Mutating a helical minibinder against a bacterial ferritin-like protein

The starting design was a 73-residue helical minibinder that lay against its target mainly through its first two helices. The target was a bacterial ferritin-like diiron domain-containing protein, possibly just one domain of it. All structures and binding outcomes here were computed, not measured.

Target: MNTPNDQAEQHIGETKGLPNHAHDLVHDLGSRLDALWRYDQYIANADQAGVPDSKQFWQELKTQETKNIDRLKELIRQRVKDGSF

Starting design: SDLEEILEKEFIDLLNFFLEILKIAKSNGISKERLQILAALFFDVFVSNKFAELMKKDENKEYVMEKFEDVIN

On binder helix 1, F17, I21 and I24 covered the target stretch from K73 to K81, E20 formed a salt bridge with target R77, and L14 and F18 met target L33 and L29. Helix 2 ran past target L18, H23, V26 and F85, and the following loop reached target D34 and W37. Each step mutated the template, meaning the best design so far.

Step 1. F17→M + L41→W made the predicted interaction much weaker than the starting design's. Binder F17 had rested against target K73, I76 and R77, and L41 against target L18 and H23. The variant could not be placed reliably, so the loss of the ring and the added bulk of tryptophan were both only suspects.

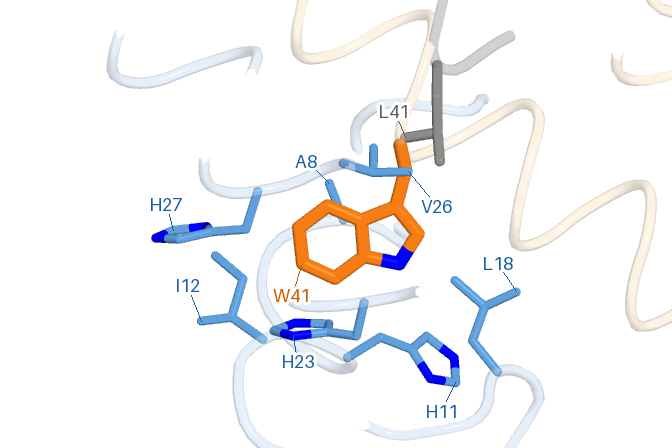
L41→W near target L18, H23 and V26, with the old side chain gray, the new one orange and target residues blue. Throughout, dashed lines are the polar contacts of just the one model drawn; the text counts only contacts that most of the models share.

Step 2. N28→D + V45→T was expected to weaken the complex. Binder N28 had hydrogen-bonded to the backbone of target V80 and K81, which aspartate only grazed, plausibly because a carboxylate cannot donate to backbone carbonyls. The more polar threonine also loosened the contact V45 had made with target G30.

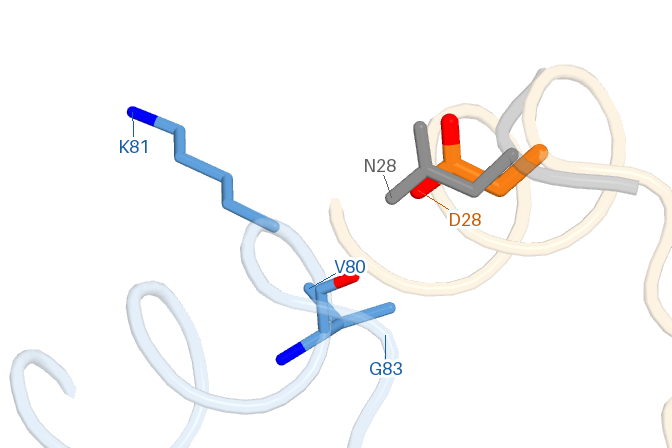
N28→D beside target V80, K81 and G83.

Step 3. F17→V + L38→V brought a large predicted loss in complex formation. No dependable pose emerged. Valine is shorter than either original, so it may have left gaps both along target K73, I76 and R77 and at target F85.

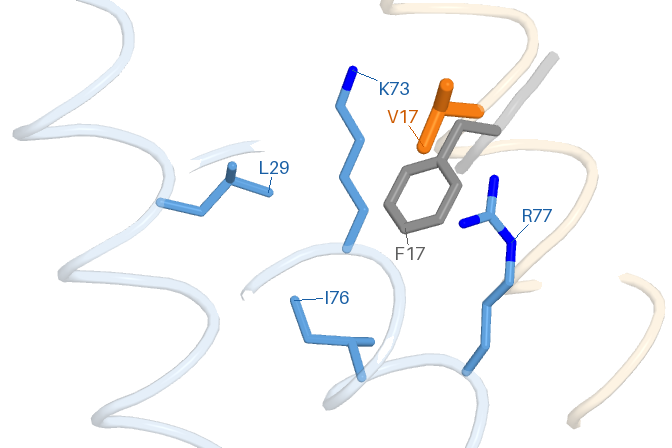
F17→V with target L29, K73, I76 and R77.

Step 4. Relative to the template, L14→G + L38→A weakened the predicted interaction. Glycine gave up the contact with target L33, alanine only brushed target L18 and F85, and binder L41 lost its hold on target L18. Less nonpolar surface was probably buried, and glycine may also have destabilized helix 1.

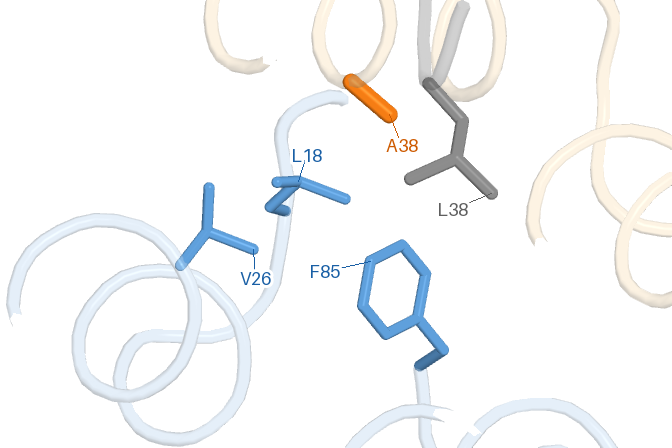
L38→A with target L18, V26 and F85.

Step 5. L41→A + F42→Y was expected to loosen the complex. Alanine no longer reached target L18 or H23 and only skimmed target V26. Tyrosine kept the ring against target V26 and added target F85, so the lost leucine seemed the likelier cause.

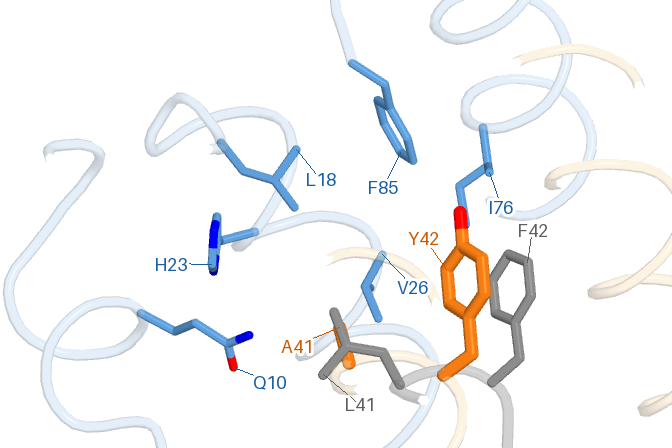
L41→A + F42→Y among target L18, H23, V26 and F85.

Step 6. L14→T + K50→V produced a predicted gain and became the template. Lysine had touched only target W37, whereas valine nestled against target L33, D34 and W37 and made a backbone hydrogen bond to D34. The pose shifted, bringing binder L3 and L7 onto target W37 and L3 onto target D40. That nonpolar cover for the indole probably outweighed T14's fainter contact with target L33 and the loss of packing from binder R34 to target L18 and binder V45 to target G30.

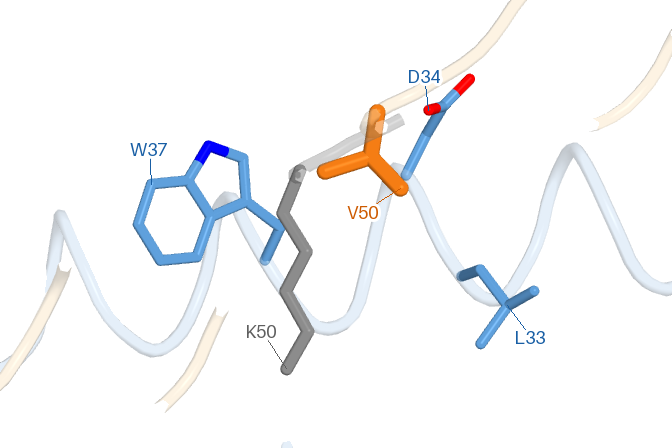
K50→V against target L33, D34 and W37.

Step 7. E10→P + I37→V + L41→Y + F42→W made the modelled interaction far weaker than the template's. Tyrosine kept leucine's partners, but tryptophan lost target V26 and valine lost target L18. The pose moved, and although binder P10 met target W37, binder L3 and L7 left it. Proline may have distorted helix 1, though the four effects could not be separated.

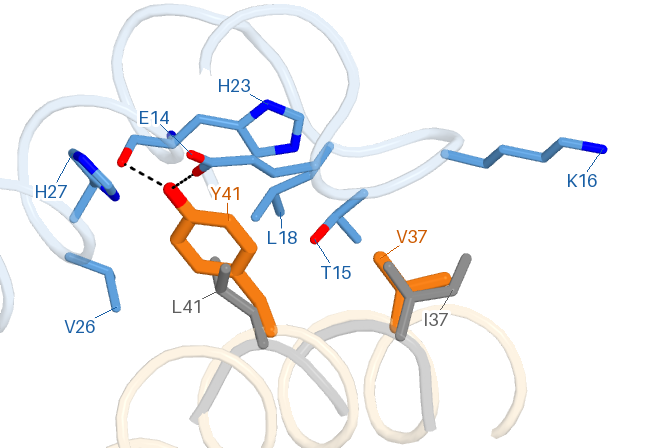
L41→Y + I37→V near target K16, L18, H23 and V26.

Step 8. I37→E + N49→T was expected to leave the complex about as strong as before, and the template stayed. Glutamate still lay against target L18, presumably through its methylenes, and threonine stayed on target G30 and D34 without asparagine's hydrogen bond. Binder R34 regained target L18, while V50 slipped off target L33.

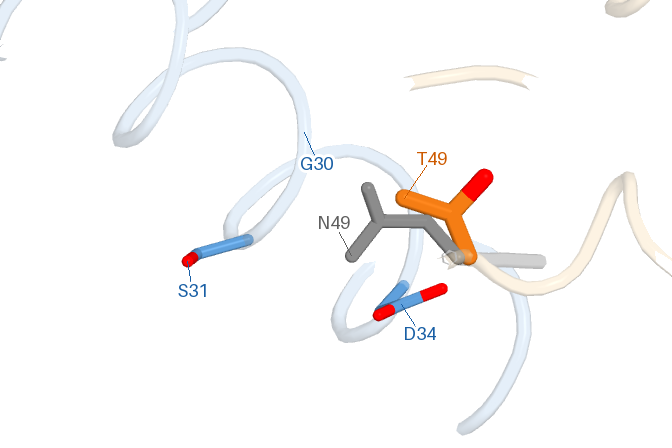
N49→T beside target G30, S31 and D34.

Step 9. L3→F + F17→Y + L38→V + N49→Y led to a predicted loss. Binder F3 and V38 kept their predecessors' partners, and Y49 exchanged a hydrogen bond to target D34 for one to target H27. Binder Y17 hydrogen-bonded to the backbone of target K73 but gave up target L29, I76 and R77, and E20 stopped packing against target R77. The hydroxyl may have drawn the ring out of its nonpolar seat.

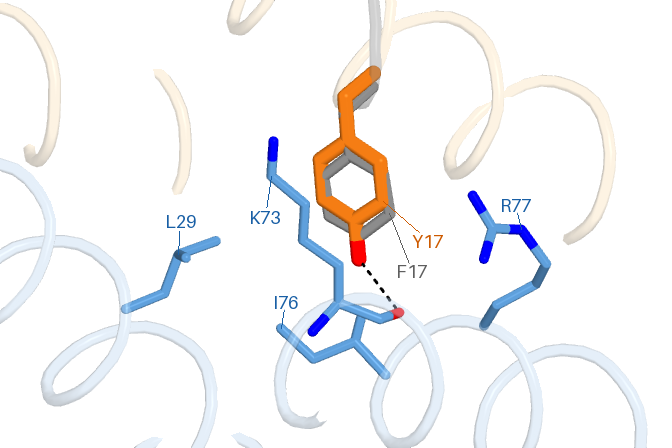
F17→Y with target L29, K73, I76 and R77.

Step 10. Compared with the template, E10→K + F17→L + E20→P + L38→V greatly weakened predicted binding. There was no trustworthy pose to read. The set removed the ring at binder position 17 and the salt bridge to target R77, and put a proline inside helix 1, any of which might have contributed.

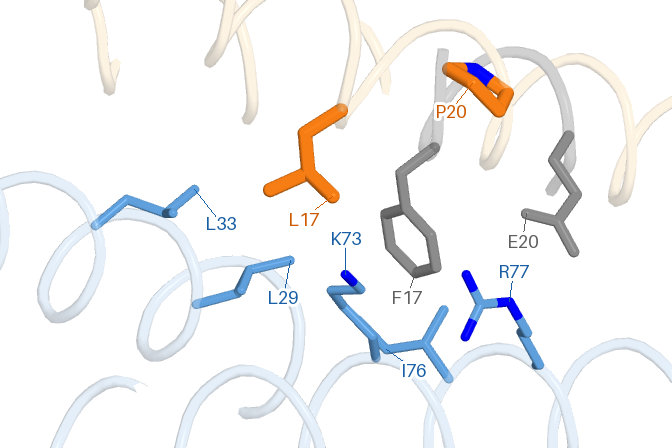
F17→L + E20→P near target L29, K73, I76 and R77.

Step 11. E10→L + R34→K was expected to strengthen the complex, and both mutations were carried forward. Glutamate had only skirted target L33 and L36, while leucine settled onto L33, a natural nonpolar partner. Lysine lost arginine's hydrogen bond to the backbone of target G17, but kept the one to target F85 and lay along target L18. Added hydrophobic burial at either site could explain the gain.

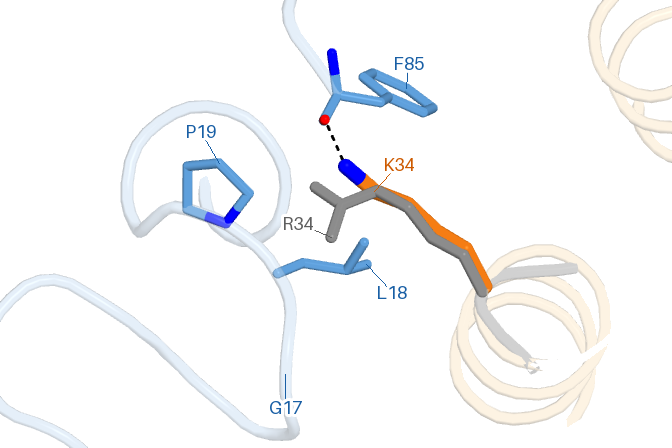
R34→K with target G17, L18 and F85.

Step 12. L3→N + F17→Q + A25→K + E69→M caused a steep predicted loss, with no convincing placement on the target. Binder A25 had been marginal to the interface and E69 outside it. The likelier cause was the polar amides replacing binder L3, by target W37, and F17, by target L29 and I76.

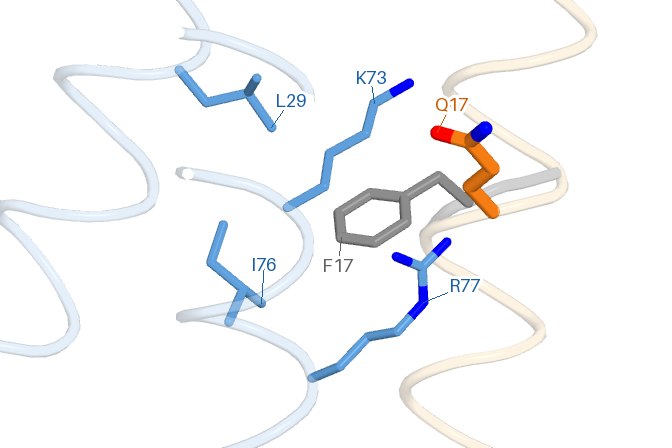
F17→Q, with the variant laid onto the template's pose, beside target L29, K73, I76 and R77.

Step 13. L3→F + F51→Y made the predicted interaction weaker than the template's. Phenylalanine kept target W37, D40 and Q41 and added A44, while position 51 remained on the fringe of target L33. However, binder N49 lost its packing with target D34, and V50 with target L33. Either mutation may have nudged that loop.

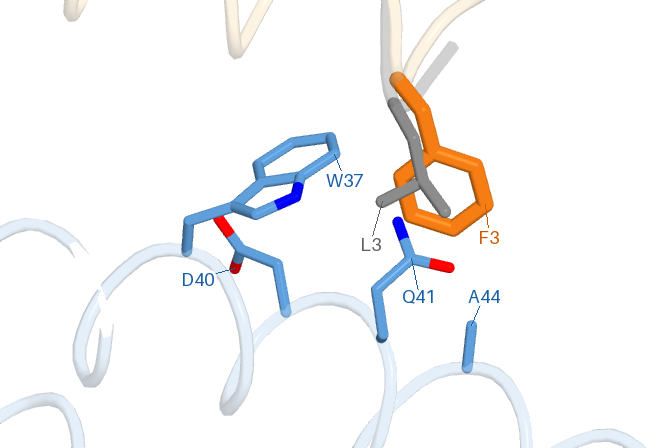
L3→F against target W37, D40, Q41 and A44.

Step 14. F17→L + V50→I was expected to weaken the complex severely. Leucine retained target K73 but lost L29, I76 and R77, suggesting that it could not span the site as the ring did. Isoleucine held target D34 and W37 but not L33, and binder L38 came away from target L18.

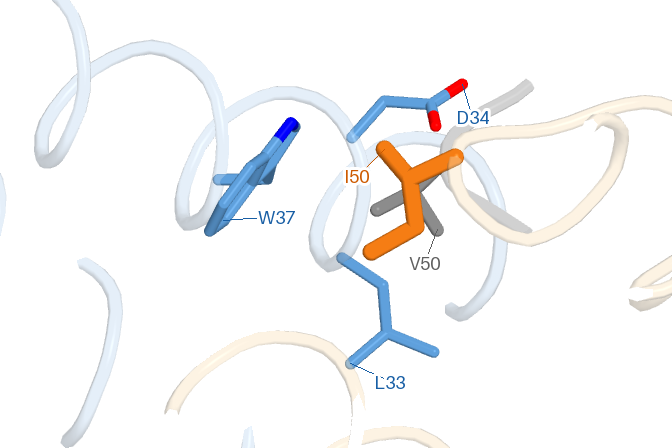
V50→I with target L33, D34 and W37.

Step 15. N49→V + E69→P resulted in a predicted loss. Valine made only glancing contact with target D34, and binder V50 lost its backbone hydrogen bond to that residue, although L41 gained target H27. Position 69 stayed clear of the target, but proline could have disturbed binder helix 4.

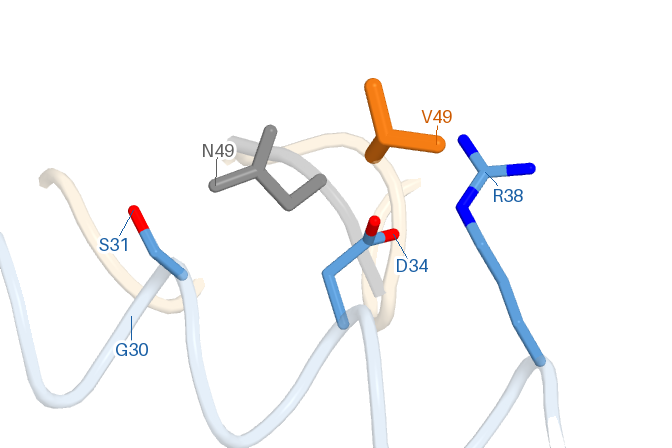
N49→V near target G30, S31 and D34.

Step 16. Relative to the template, I30→Y + L38→I + D44→E + N49→T strengthened the predicted interaction, and all four were kept. Binder I30 had scarcely reached target V80, whereas tyrosine lay against target G83 and F85 and hydrogen-bonded to the F85 backbone. Binder I38 kept target L18 and F85, T49 added target G30, and E44 made no lasting contact. Meanwhile binder I21 lost target V80, and V50 lost target L33. Tyrosine was the most plausible contributor, though it was not tested alone.

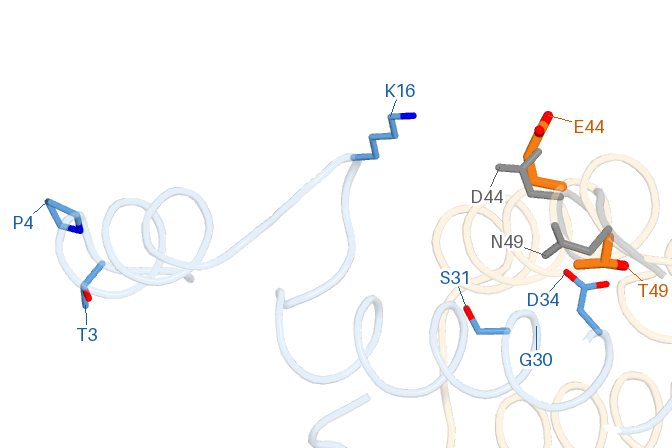
N49→T + D44→E, with target K16, G30, S31 and D34.

Step 17. E20→Q + I21→V was expected to leave binding essentially unchanged, and was not adopted. Glutamine replaced the salt bridge to target R77 with a hydrogen bond, and valine kept target I76 while trading R77 for V80. Binder I24, N28 and Y30 picked up contacts nearby, perhaps compensating, while I6 left target D40.

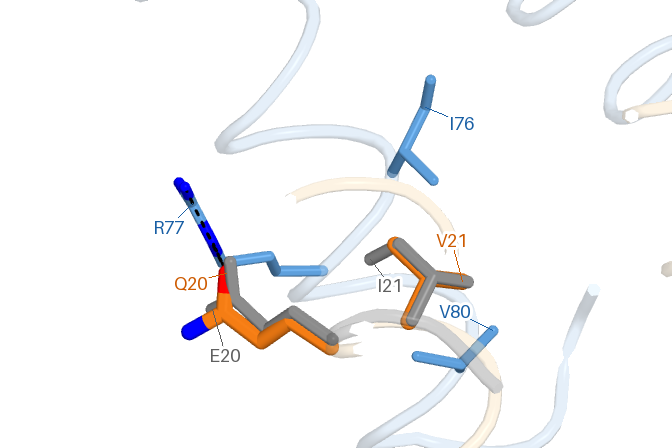
I21→V + E20→Q against target I76, R77 and V80.

Step 18. E20→N + L41→I made no real difference to predicted complex formation, so the template stood. Asparagine hardly reached target R77, which suggested that the salt bridge was dispensable. Isoleucine preserved contact with target L18, H23 and V26 and added K16. Binder I24 moved from target K81 to R77, while F17 lost target R77 and K34 lost target L18.

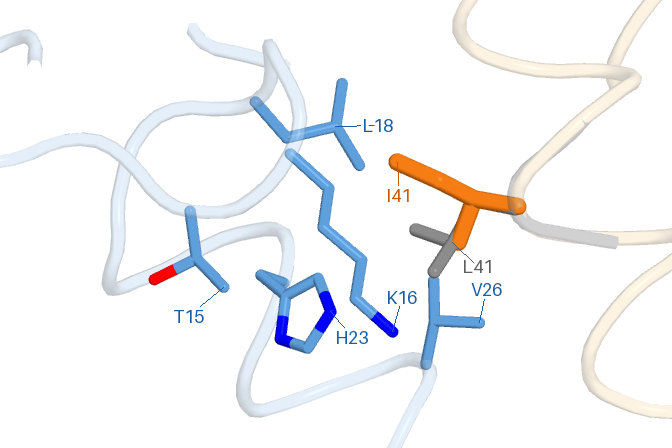
L41→I with target K16, L18, H23 and V26.

The best design was therefore that of step 16, carrying E10→L + L14→T + I30→Y + R34→K + L38→I + D44→E + N49→T + K50→V. It was predicted to bind far better than the starting design, with a confidently modelled interface.

Final design: SDLEEILEKLFIDTLNFFLEILKIAKSNGYSKEKLQIIAALFFEVFVSTVFAELMKKDENKEYVMEKFEDVIN

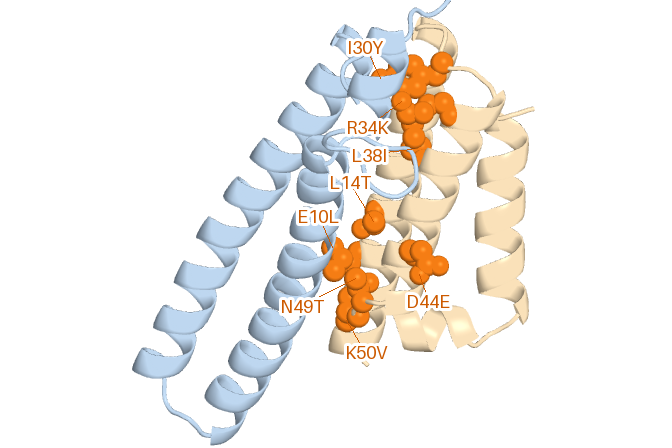
The whole final complex, with the target pale blue, the binder pale orange and side chains that differ from the start as orange spheres.

For this target, the predictions favored a mostly nonpolar binding face, with the caveat that mutations always came in groups. Binder position 17 appeared to need phenylalanine against target L29, K73, I76 and R77, since every variant replacing it fared worse. Binder F18, I21 and I24 extended that surface. Around target L33 and W37, the favored arrangement was leucine at binder positions 3, 7 and 10, isoleucine at 6, and valine at 50, whose backbone bonded to target D34.

At target L18, H23, V26 and F85, the predictions favored leucine or isoleucine at binder 38 and 41, alongside F42. Binder Y30 and K34 combined packing with hydrogen bonds to the backbone of target F85. Binder 49 accepted asparagine or threonine, 37 tolerated glutamate, and 20 did not seem to need its charge.

The changes to avoid, on these predictions, were shrinking binder 38 or 41, putting larger aromatics at 41 or 42, replacing L3 with phenylalanine or asparagine, and placing proline or glycine within the helices.